# Substitutions in a nanobody against a bacterial PBP domain-containing protein

An aspartate in a proline-rich loop near the C-terminus stood out at the modelled binding site on this bacterial PBP domain-containing protein. The starting nanobody met that loop with its CDR1 and CDR2 loops, laid CDR3 across a patch of valine and leucine, and set its framework against an acidic stretch.

Target sequence: MPISKRKLPIRLTVILASMVFHWAGVNSAFADDEQEGLVAIVAHLATPVNDLSINQLRQIFLAEQQFWNDKSRITILIRAPTAFERTLVLNQIYRMSEQQFRQYWIGKLFRAEVSGGPKIVFSSEMALELITAIPGSITFMPVSAVNDSVKLVSIDGKLPGDPEYPL

Starting nanobody: QVQLQESGGGLVQAGGSLRLSCAASGSIFSIYTMGWYRQAPGKLRELVAAINSSGSAKYADSVKGRFTISRDNAKNTVYLQMNSLKAEDTAVYYCNALVRRDNRLSSYWGQGTQVTVSS

Modelled complex:
């Protein structure tokens, strides 16, 4: 019977694999995801709004208002599940569970009250890319992801970290 | 434009206390909010506490009643007093400043200070 234990050790293969993945991890920290944080409402710099009441913000995010006062179209970007900022906005602005939120948009589409659902973003980096590219767009994101390419929209004159700010 | 320098991290036994400091320099009159975030190995970064220019503070649920954020406007420094420390508080703690100019907001970060809570 041949002895199968004379195979070469795996040591050389492990060394090569570890070097490749070590270098790739160093450059990934530009727009970090978060478990919890302050959340801002942000818009494209040309979007014609700087402050919204909580009721106006809700009407916009529900697509009950679909145009800005200058008659440009409102484009809403919504973060995909499981980000904490999505959960916070659903709870505090929409006042809906995930199931209620899904049913709301299905209903709006079925009744033809909108031509499509909100644009879905899957990361803070994607949210920044789209919000800067689309005039008239509005979204939410962690304040830690905000930079000077977007503008802040206050809620009832309040900003993240202020007392009674809802997010 | 804003530079942040953290200090006060270290090794402490569970139930102990530490006080973190973050000194801001540069264009400090534009700072709107300062705060502390933390990141444990294998976890996402999370807000710990934030304080605005009027002294109003917000805390993560996991630290309420144990941590206190405060500021010294004369020194442009914010503090995080951490009491009743738990192993779960082990993380790198980062100072953050939110700078507002008109309707724009930018984040600035310190390099972080390690806090290690031994059981």
């Amino acid at each position: 019977m041949p002895i199968s234990k004379r195979k070469l050790p795996i040591r050389l293969t492990v060394i090569l694999a570890s070097m490749v993945f070590h270098w790739a991890g160093v450059n990934s920290a530009f727009a970090d995801d978060e478990q919890e944080g302050l959340v801002a409402i942000v818009a494209h710099l040309a979007t014609p709004v700087n402050d919204l009441s909580i009721n106006q913000l809700r009407q916009i995010f529900l697509a009950e208002q679909q145009f800005w006062n200058d008659k440009s179209r409102i484009t809403i970007l919504i973060r995909a599940p499981t980000a904490f900022e999505r959960t916070l906005v659903l709870n505090q602005i929409y006042r809906m569970s995930e199931q209620q939120f899904r049913q709301y948009w299905i209903g709006k589409l079925f009744r033809a009250e909108v031509s499509g659902g909100p644009k879905i973003v899957f990361s803070s980096e994607m949210a920044l890319e789209l919000i800067t590219a689309i005039p008239g767009s509005i979204t939410f994101m962690p304040v830690s992801a905000v930079n000077d390419s977007v503008k802040l929209v206050s809620i009832d004159g309040k900003l993240p970290g202020d007392p009674e700010y809802p997010l | 434009q804003v530079q942040l320098q953290e200090s006060g991290g270290g090794l402490v036994q569970a139930g102990g206390s530490l006080r973190l400091s973050c000194a801001a320099s540069g264009s400090i009159f534009s700072i709107y909010t300062m705060g502390w975030y933390r990141q444990a190995p294998g976890k996402l970064r999370e807000l710990v506490a934030a304080i605005n220019s009027s002294g109003s503070a917000k805390y993560a649920d996991s630290v309420k009643g144990r941590f206190t954020i405060s500021r010294d406007n004369a020194k442009n420094t914010v503090y995080l007093q951490m009491n009743s420390l738990k192993a779960e508080d082990t993380a790198v703690y980062y100072c953050n400043a939110l700078v507002r100019r008109d309707n724009r907001l930018s984040s600035y970060w310190g390099q972080g200070t390690q806090v290690t809570v031994s059981s």

All structures, and every verdict on whether binding rose, fell or held, were computed rather than measured. Each candidate was made from the best design so far and compared with it.

## Candidate 1: S54->G

The binder's S54, in CDR2, had no consistent contact with the target. With glycine there, predicted binding was reduced, and the nanobody could not be placed reliably. The contacts did not explain this, although glycine may have loosened the loop.

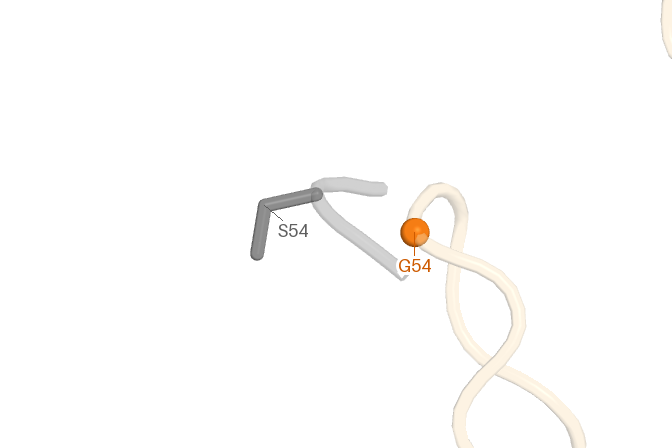
S54->G, with no target residue near enough to draw; close-ups show the old side chain in gray, the new one in orange and target residues in blue. Throughout, dashed lines are the polar contacts of just the one model drawn; the text follows the consensus of the predictions, so the two can differ.

## Candidate 2: L105->Q

In CDR3, L105 rested against the target's V143 and L152. Glutamine was predicted to be harmful, and no dependable model of the complex emerged. A polar amide probably suited these hydrophobic neighbours less well than leucine did.

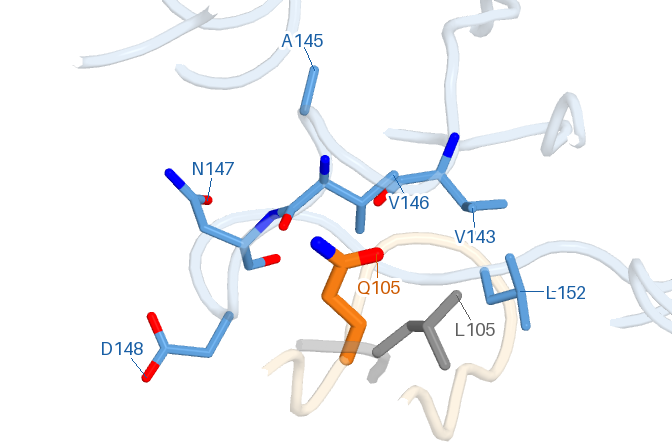
L105->Q laid onto the earlier pose, with target residues including V143, V146 and L152.

## Candidate 3: Y32->F

Y32 in CDR1 lay against the target's L159 and hydrogen-bonded to D162, the loop aspartate, and to the backbone of P160. Phenylalanine reduced predicted binding and left the pose uncertain. Since it lacks only tyrosine's hydroxyl, hydrogen bonding by that group likely mattered.

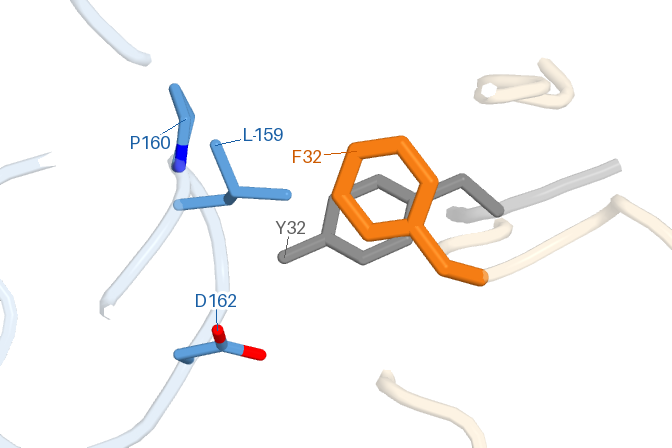
Y32->F beside target residues L159, P160 and D162.

## Candidate 4: N52->K

From CDR2, N52 also hydrogen-bonded to the target's D162. Predicted binding was greatly reduced by lysine, and no convincing pose was found. Opposite charges pair well only when geometry allows, and lysine may have been too long for this space.

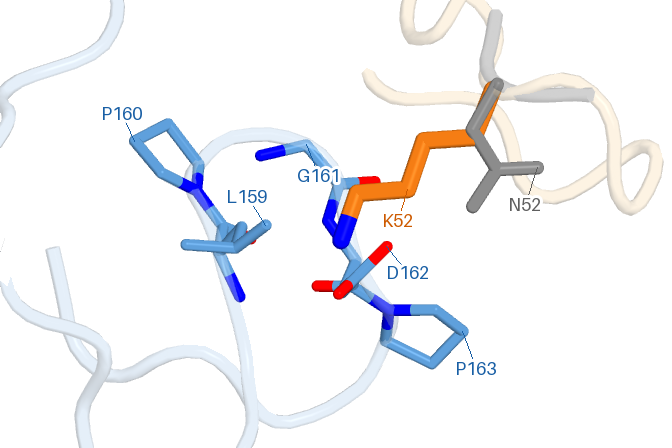
N52->K laid onto the earlier pose, alongside the target loop from L159 to P163.

## Candidate 5: K58->S, L105->E and S107->T

K58 in CDR2 touched the target's L38 and hydrogen-bonded to the backbone of L167. In CDR3, L105 met the target's V143 and L152, while S107 met S144. The combination was predicted to be very harmful and gave no reliable pose. A charge on the hydrophobic patch was a plausible cause, but no substitution was tested separately.

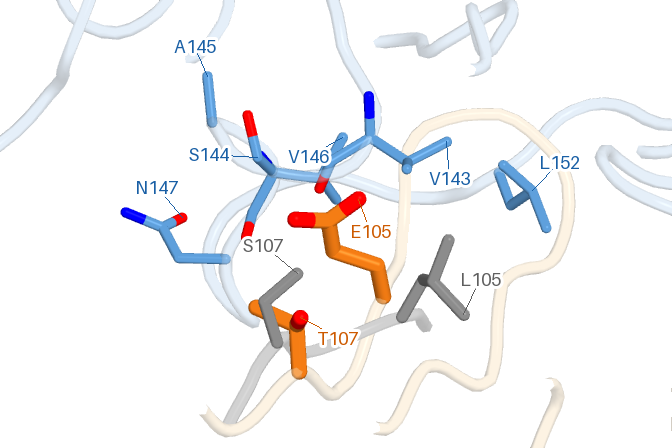
L105->E and S107->T laid onto the earlier pose, with target residues including V143, S144 and L152.

## Candidate 6: S56->G, V99->N and N103->R

S56 in CDR2 leaned on the target's P163, whereas V99 in CDR3 had no lasting contact. N103, also in CDR3, packed against and hydrogen-bonded to the target's N50, and paired backbone to backbone with L152. Together the substitutions sharply reduced predicted binding, leaving the nanobody's position unresolved. Added flexibility or arginine's bulk could have contributed, though the effects could not be separated.

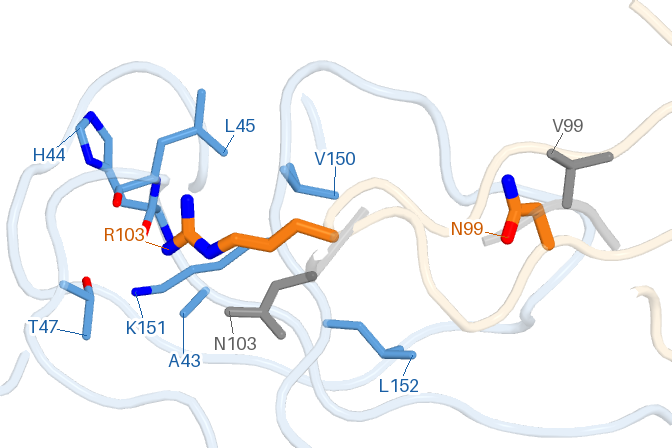
N103->R and V99->N laid onto the earlier pose, with target residues including L45, K151 and L152.

## Candidate 7: S56->Y, R100->S and L105->R

The binder's S56 contacted the target's P163, R100 in CDR3 lay along L159, and L105 covered V143 and L152. Predicted binding was much reduced, with no trustworthy pose. Lost nonpolar packing and crowding by tyrosine were both possible causes. The starting nanobody remained the best design so far.

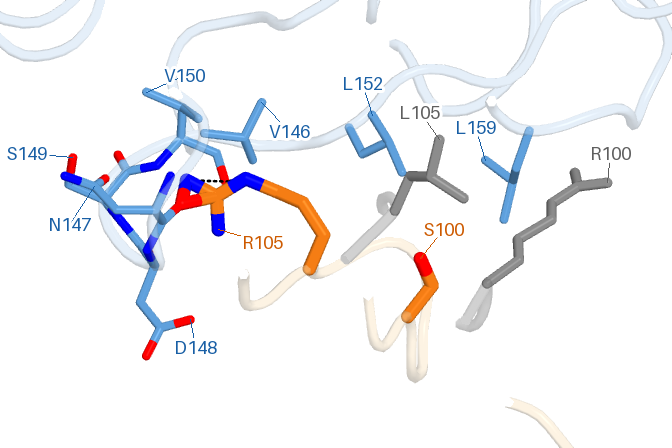
L105->R and R100->S with target residues including V146, D148, L152 and L159.

## Candidate 8: K58->R, V99->S and N103->Q

The binder's K58 reached the target's L38 and L167, V99 had no regular partner, and N103 engaged N50 and L152. Predicted binding was greatly improved, and all three substitutions were carried forward.

The nanobody shifted on the target. R58 kept lysine's contacts, and S99 still had no regular partner. Q103 retained the packing and backbone pairing, and hydrogen-bonded to the target backbone at N50 and L152, while Y32 lost its bond to the target's D162. Glutamine's longer reach may have helped, but the gain could be assigned only to the set.

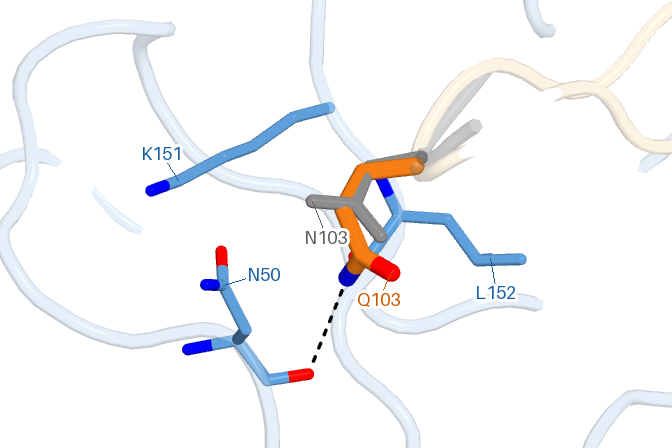
N103->Q beside target residues N50, K151 and L152.

## Candidate 9: Y32->M, T33->S and R58->V

The binder's Y32 now contacted the target's L159 and P160, and its CDR1 neighbour T33 only grazed L38, P160 and G161. R58 met the target's L38 and L167. These substitutions were predicted to be strongly harmful, and the complex could not be modelled with confidence. Losing the aromatic ring, its hydroxyl or arginine's reach might each have played a part.

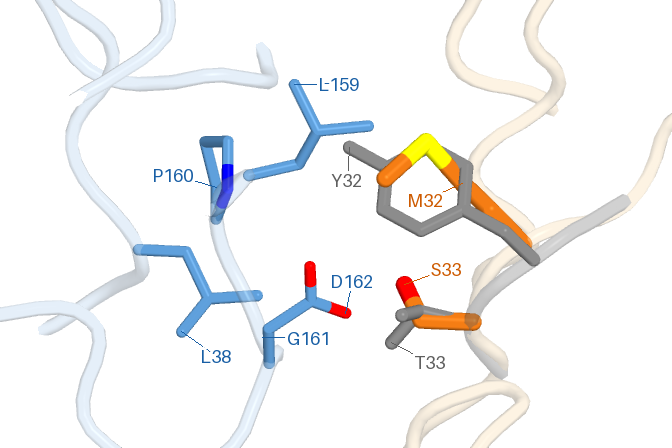
Y32->M and T33->S laid onto the earlier pose, with target residues L38 and L159 to D162.

## Candidate 10: R58->G

The binder's R58 rested on the target's L38 and hydrogen-bonded to the L167 backbone. Glycine alone greatly reduced predicted binding, and no clear pose remained. It offered no side chain to cover L38 and may also have made this part of the nanobody less rigid.

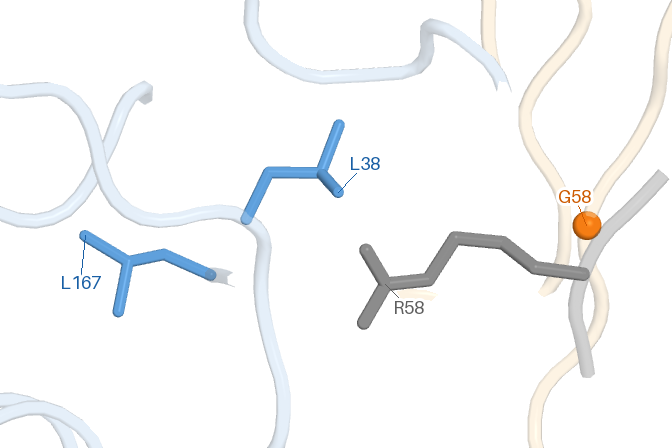
R58->G beside target residues L38 and L167.

## Candidate 11: T33->L

The binder's T33 made only glancing contact with the target's L38, P160 and G161. Leucine was predicted to be helpful and joined the best design so far.

L33 settled against the target's G161. Glycine leaves its backbone exposed, so a larger nonpolar side chain plausibly filled spare room there. The gain came despite losses elsewhere: the binder's R45 stopped packing against E34, and its E46 and R58 lost hydrogen bonds to Q35 and L167, respectively.

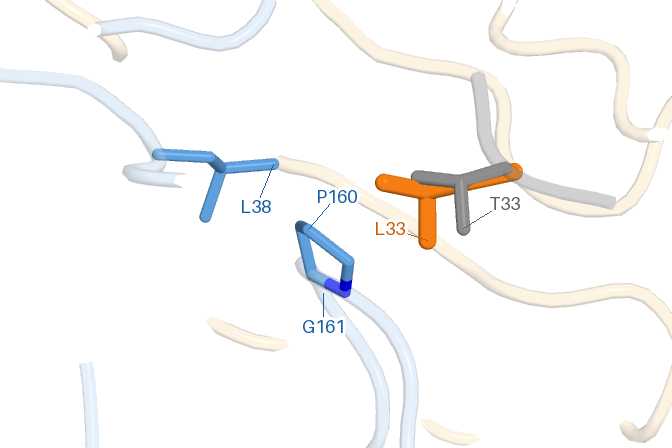
T33->L beside target residues L38, P160 and G161.

## Candidate 12: L33->P

The binder's L33 sat against the target's G161. With proline, predicted binding was greatly reduced, so leucine stayed.

P33 still touched G161, but the pose moved. The binder's Y32 lost its hold on L159 and P160, and L98 traded V143 for P160. New contacts from N52 to the target's P163 and from R58 to L167 did not compensate. Proline restricts the backbone and may have pulled the neighbouring tyrosine out of place.

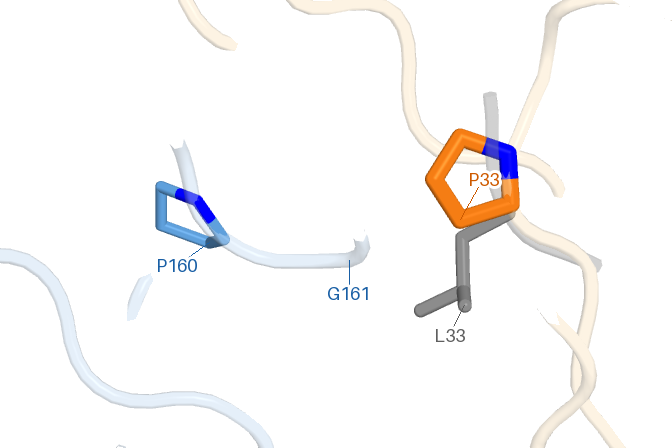
L33->P, with the old binder laid onto the new pose, beside target residues P160 and G161.

## Candidate 13: Y32->P

The binder's Y32 packed against the target's L159 and hydrogen-bonded to the P160 backbone. Proline was predicted to be very harmful and was not kept.

P32 merely brushed L159. The binder's L33 moved from G161 to L38 and L105 left V143, although Y37 gained contact with the target's E34 and N52 bonded to D162. As with phenylalanine, the result suggested that this position needed tyrosine's ring and hydroxyl together.

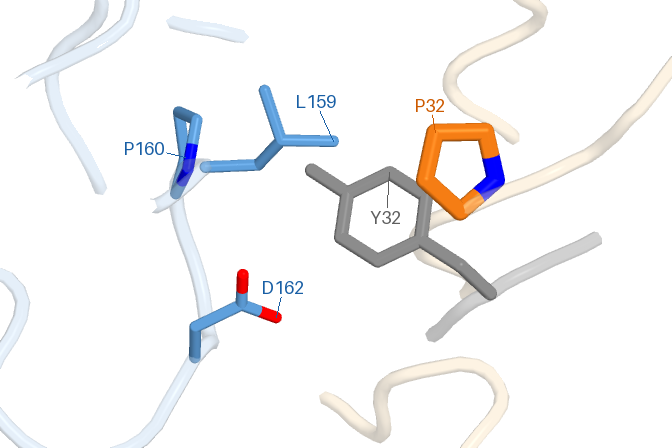
Y32->P beside target residues L159, P160 and D162.

## Candidate 14: R104->E

In the best design so far, R104 of CDR3 only skimmed the target's D148. Reversing its charge reduced predicted binding by a large margin, so arginine was retained.

E104 found no stable contact, and the pose changed. The binder's Y32 lost its bond to P160 and L105 lost V143, while R58 regained its bond to L167. Repulsion from the acidic D148 was a likely cause, since charges act even without close packing.

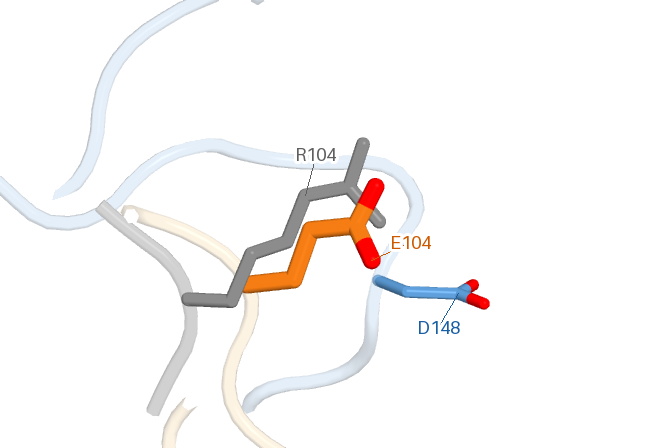
R104->E beside target residue D148.

## Candidate 15: L98->V

L98 in CDR3 pressed against the target's V143. Valine improved predicted binding and was kept.

V98 still touched V143, in an adjusted pose. The binder's N52 and R58 regained hydrogen bonds to D162 and L167, and L105 paired its backbone with that of the target's D148. Meanwhile, L33 lost its packing against G161 and L105 against V143. The shorter side chain may have let the nanobody settle where hydrogen bonding was better.

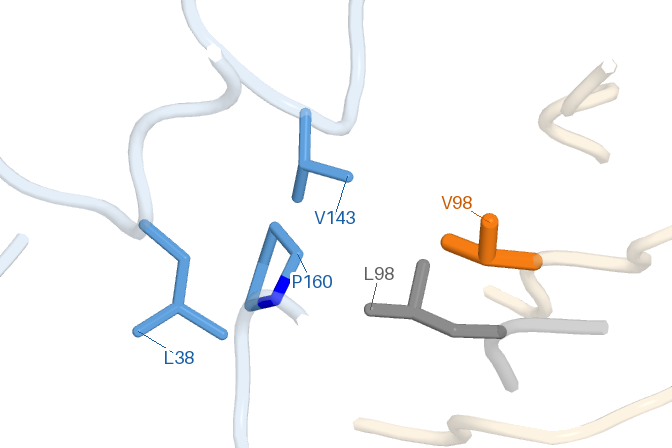
L98->V beside target residues L38, V143 and P160.

## The best design overall

Candidate 15 was the overall best, carrying T33->L, K58->R, L98->V, V99->S and N103->Q. Its predicted binding was greatly improved over the start, and its interface was modelled with confidence.

Final sequence: QVQLQESGGGLVQAGGSLRLSCAASGSIFSIYLMGWYRQAPGKLRELVAAINSSGSARYADSVKGRFTISRDNAKNTVYLQMNSLKAEDTAVYYCNAVSRRDQRLSSYWGQGTQVTVSS

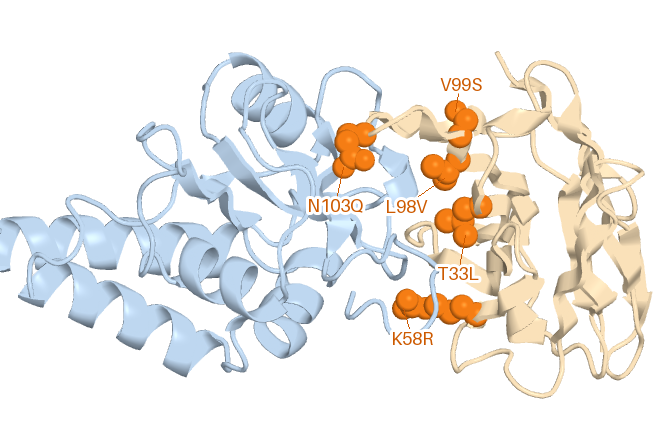
The whole final complex, with the target in pale blue, the binder in pale orange and the side chains that differ from the start as orange spheres.

## What this target wants from a binder

Along the target loop from L159 to P163, the predictions favored tyrosine at binder position 32 and asparagine over lysine at 52, both offering neutral hydrogen-bonding groups. They preferred leucine at 33, although its G161 contact did not persist. Position 58 suited a long, basic side chain able to reach the target's L38 and L167.

In CDR3, they favored compact valine at 98 against the target's V143, arginine at 104 near D148, and hydrophobic leucine at 105, which ended against V146 and L152. The binder's Q103 and S99 were supported only jointly with R58. Framework residues 44 to 47 lined the target's D33 to L38, and W109 met its S144, but these were never varied.

The predictions disfavored glycine at binder positions 54 and 58, proline at 32 and 33, removal of the Y32 hydroxyl, a negative charge at 104, and polar or charged side chains at 105.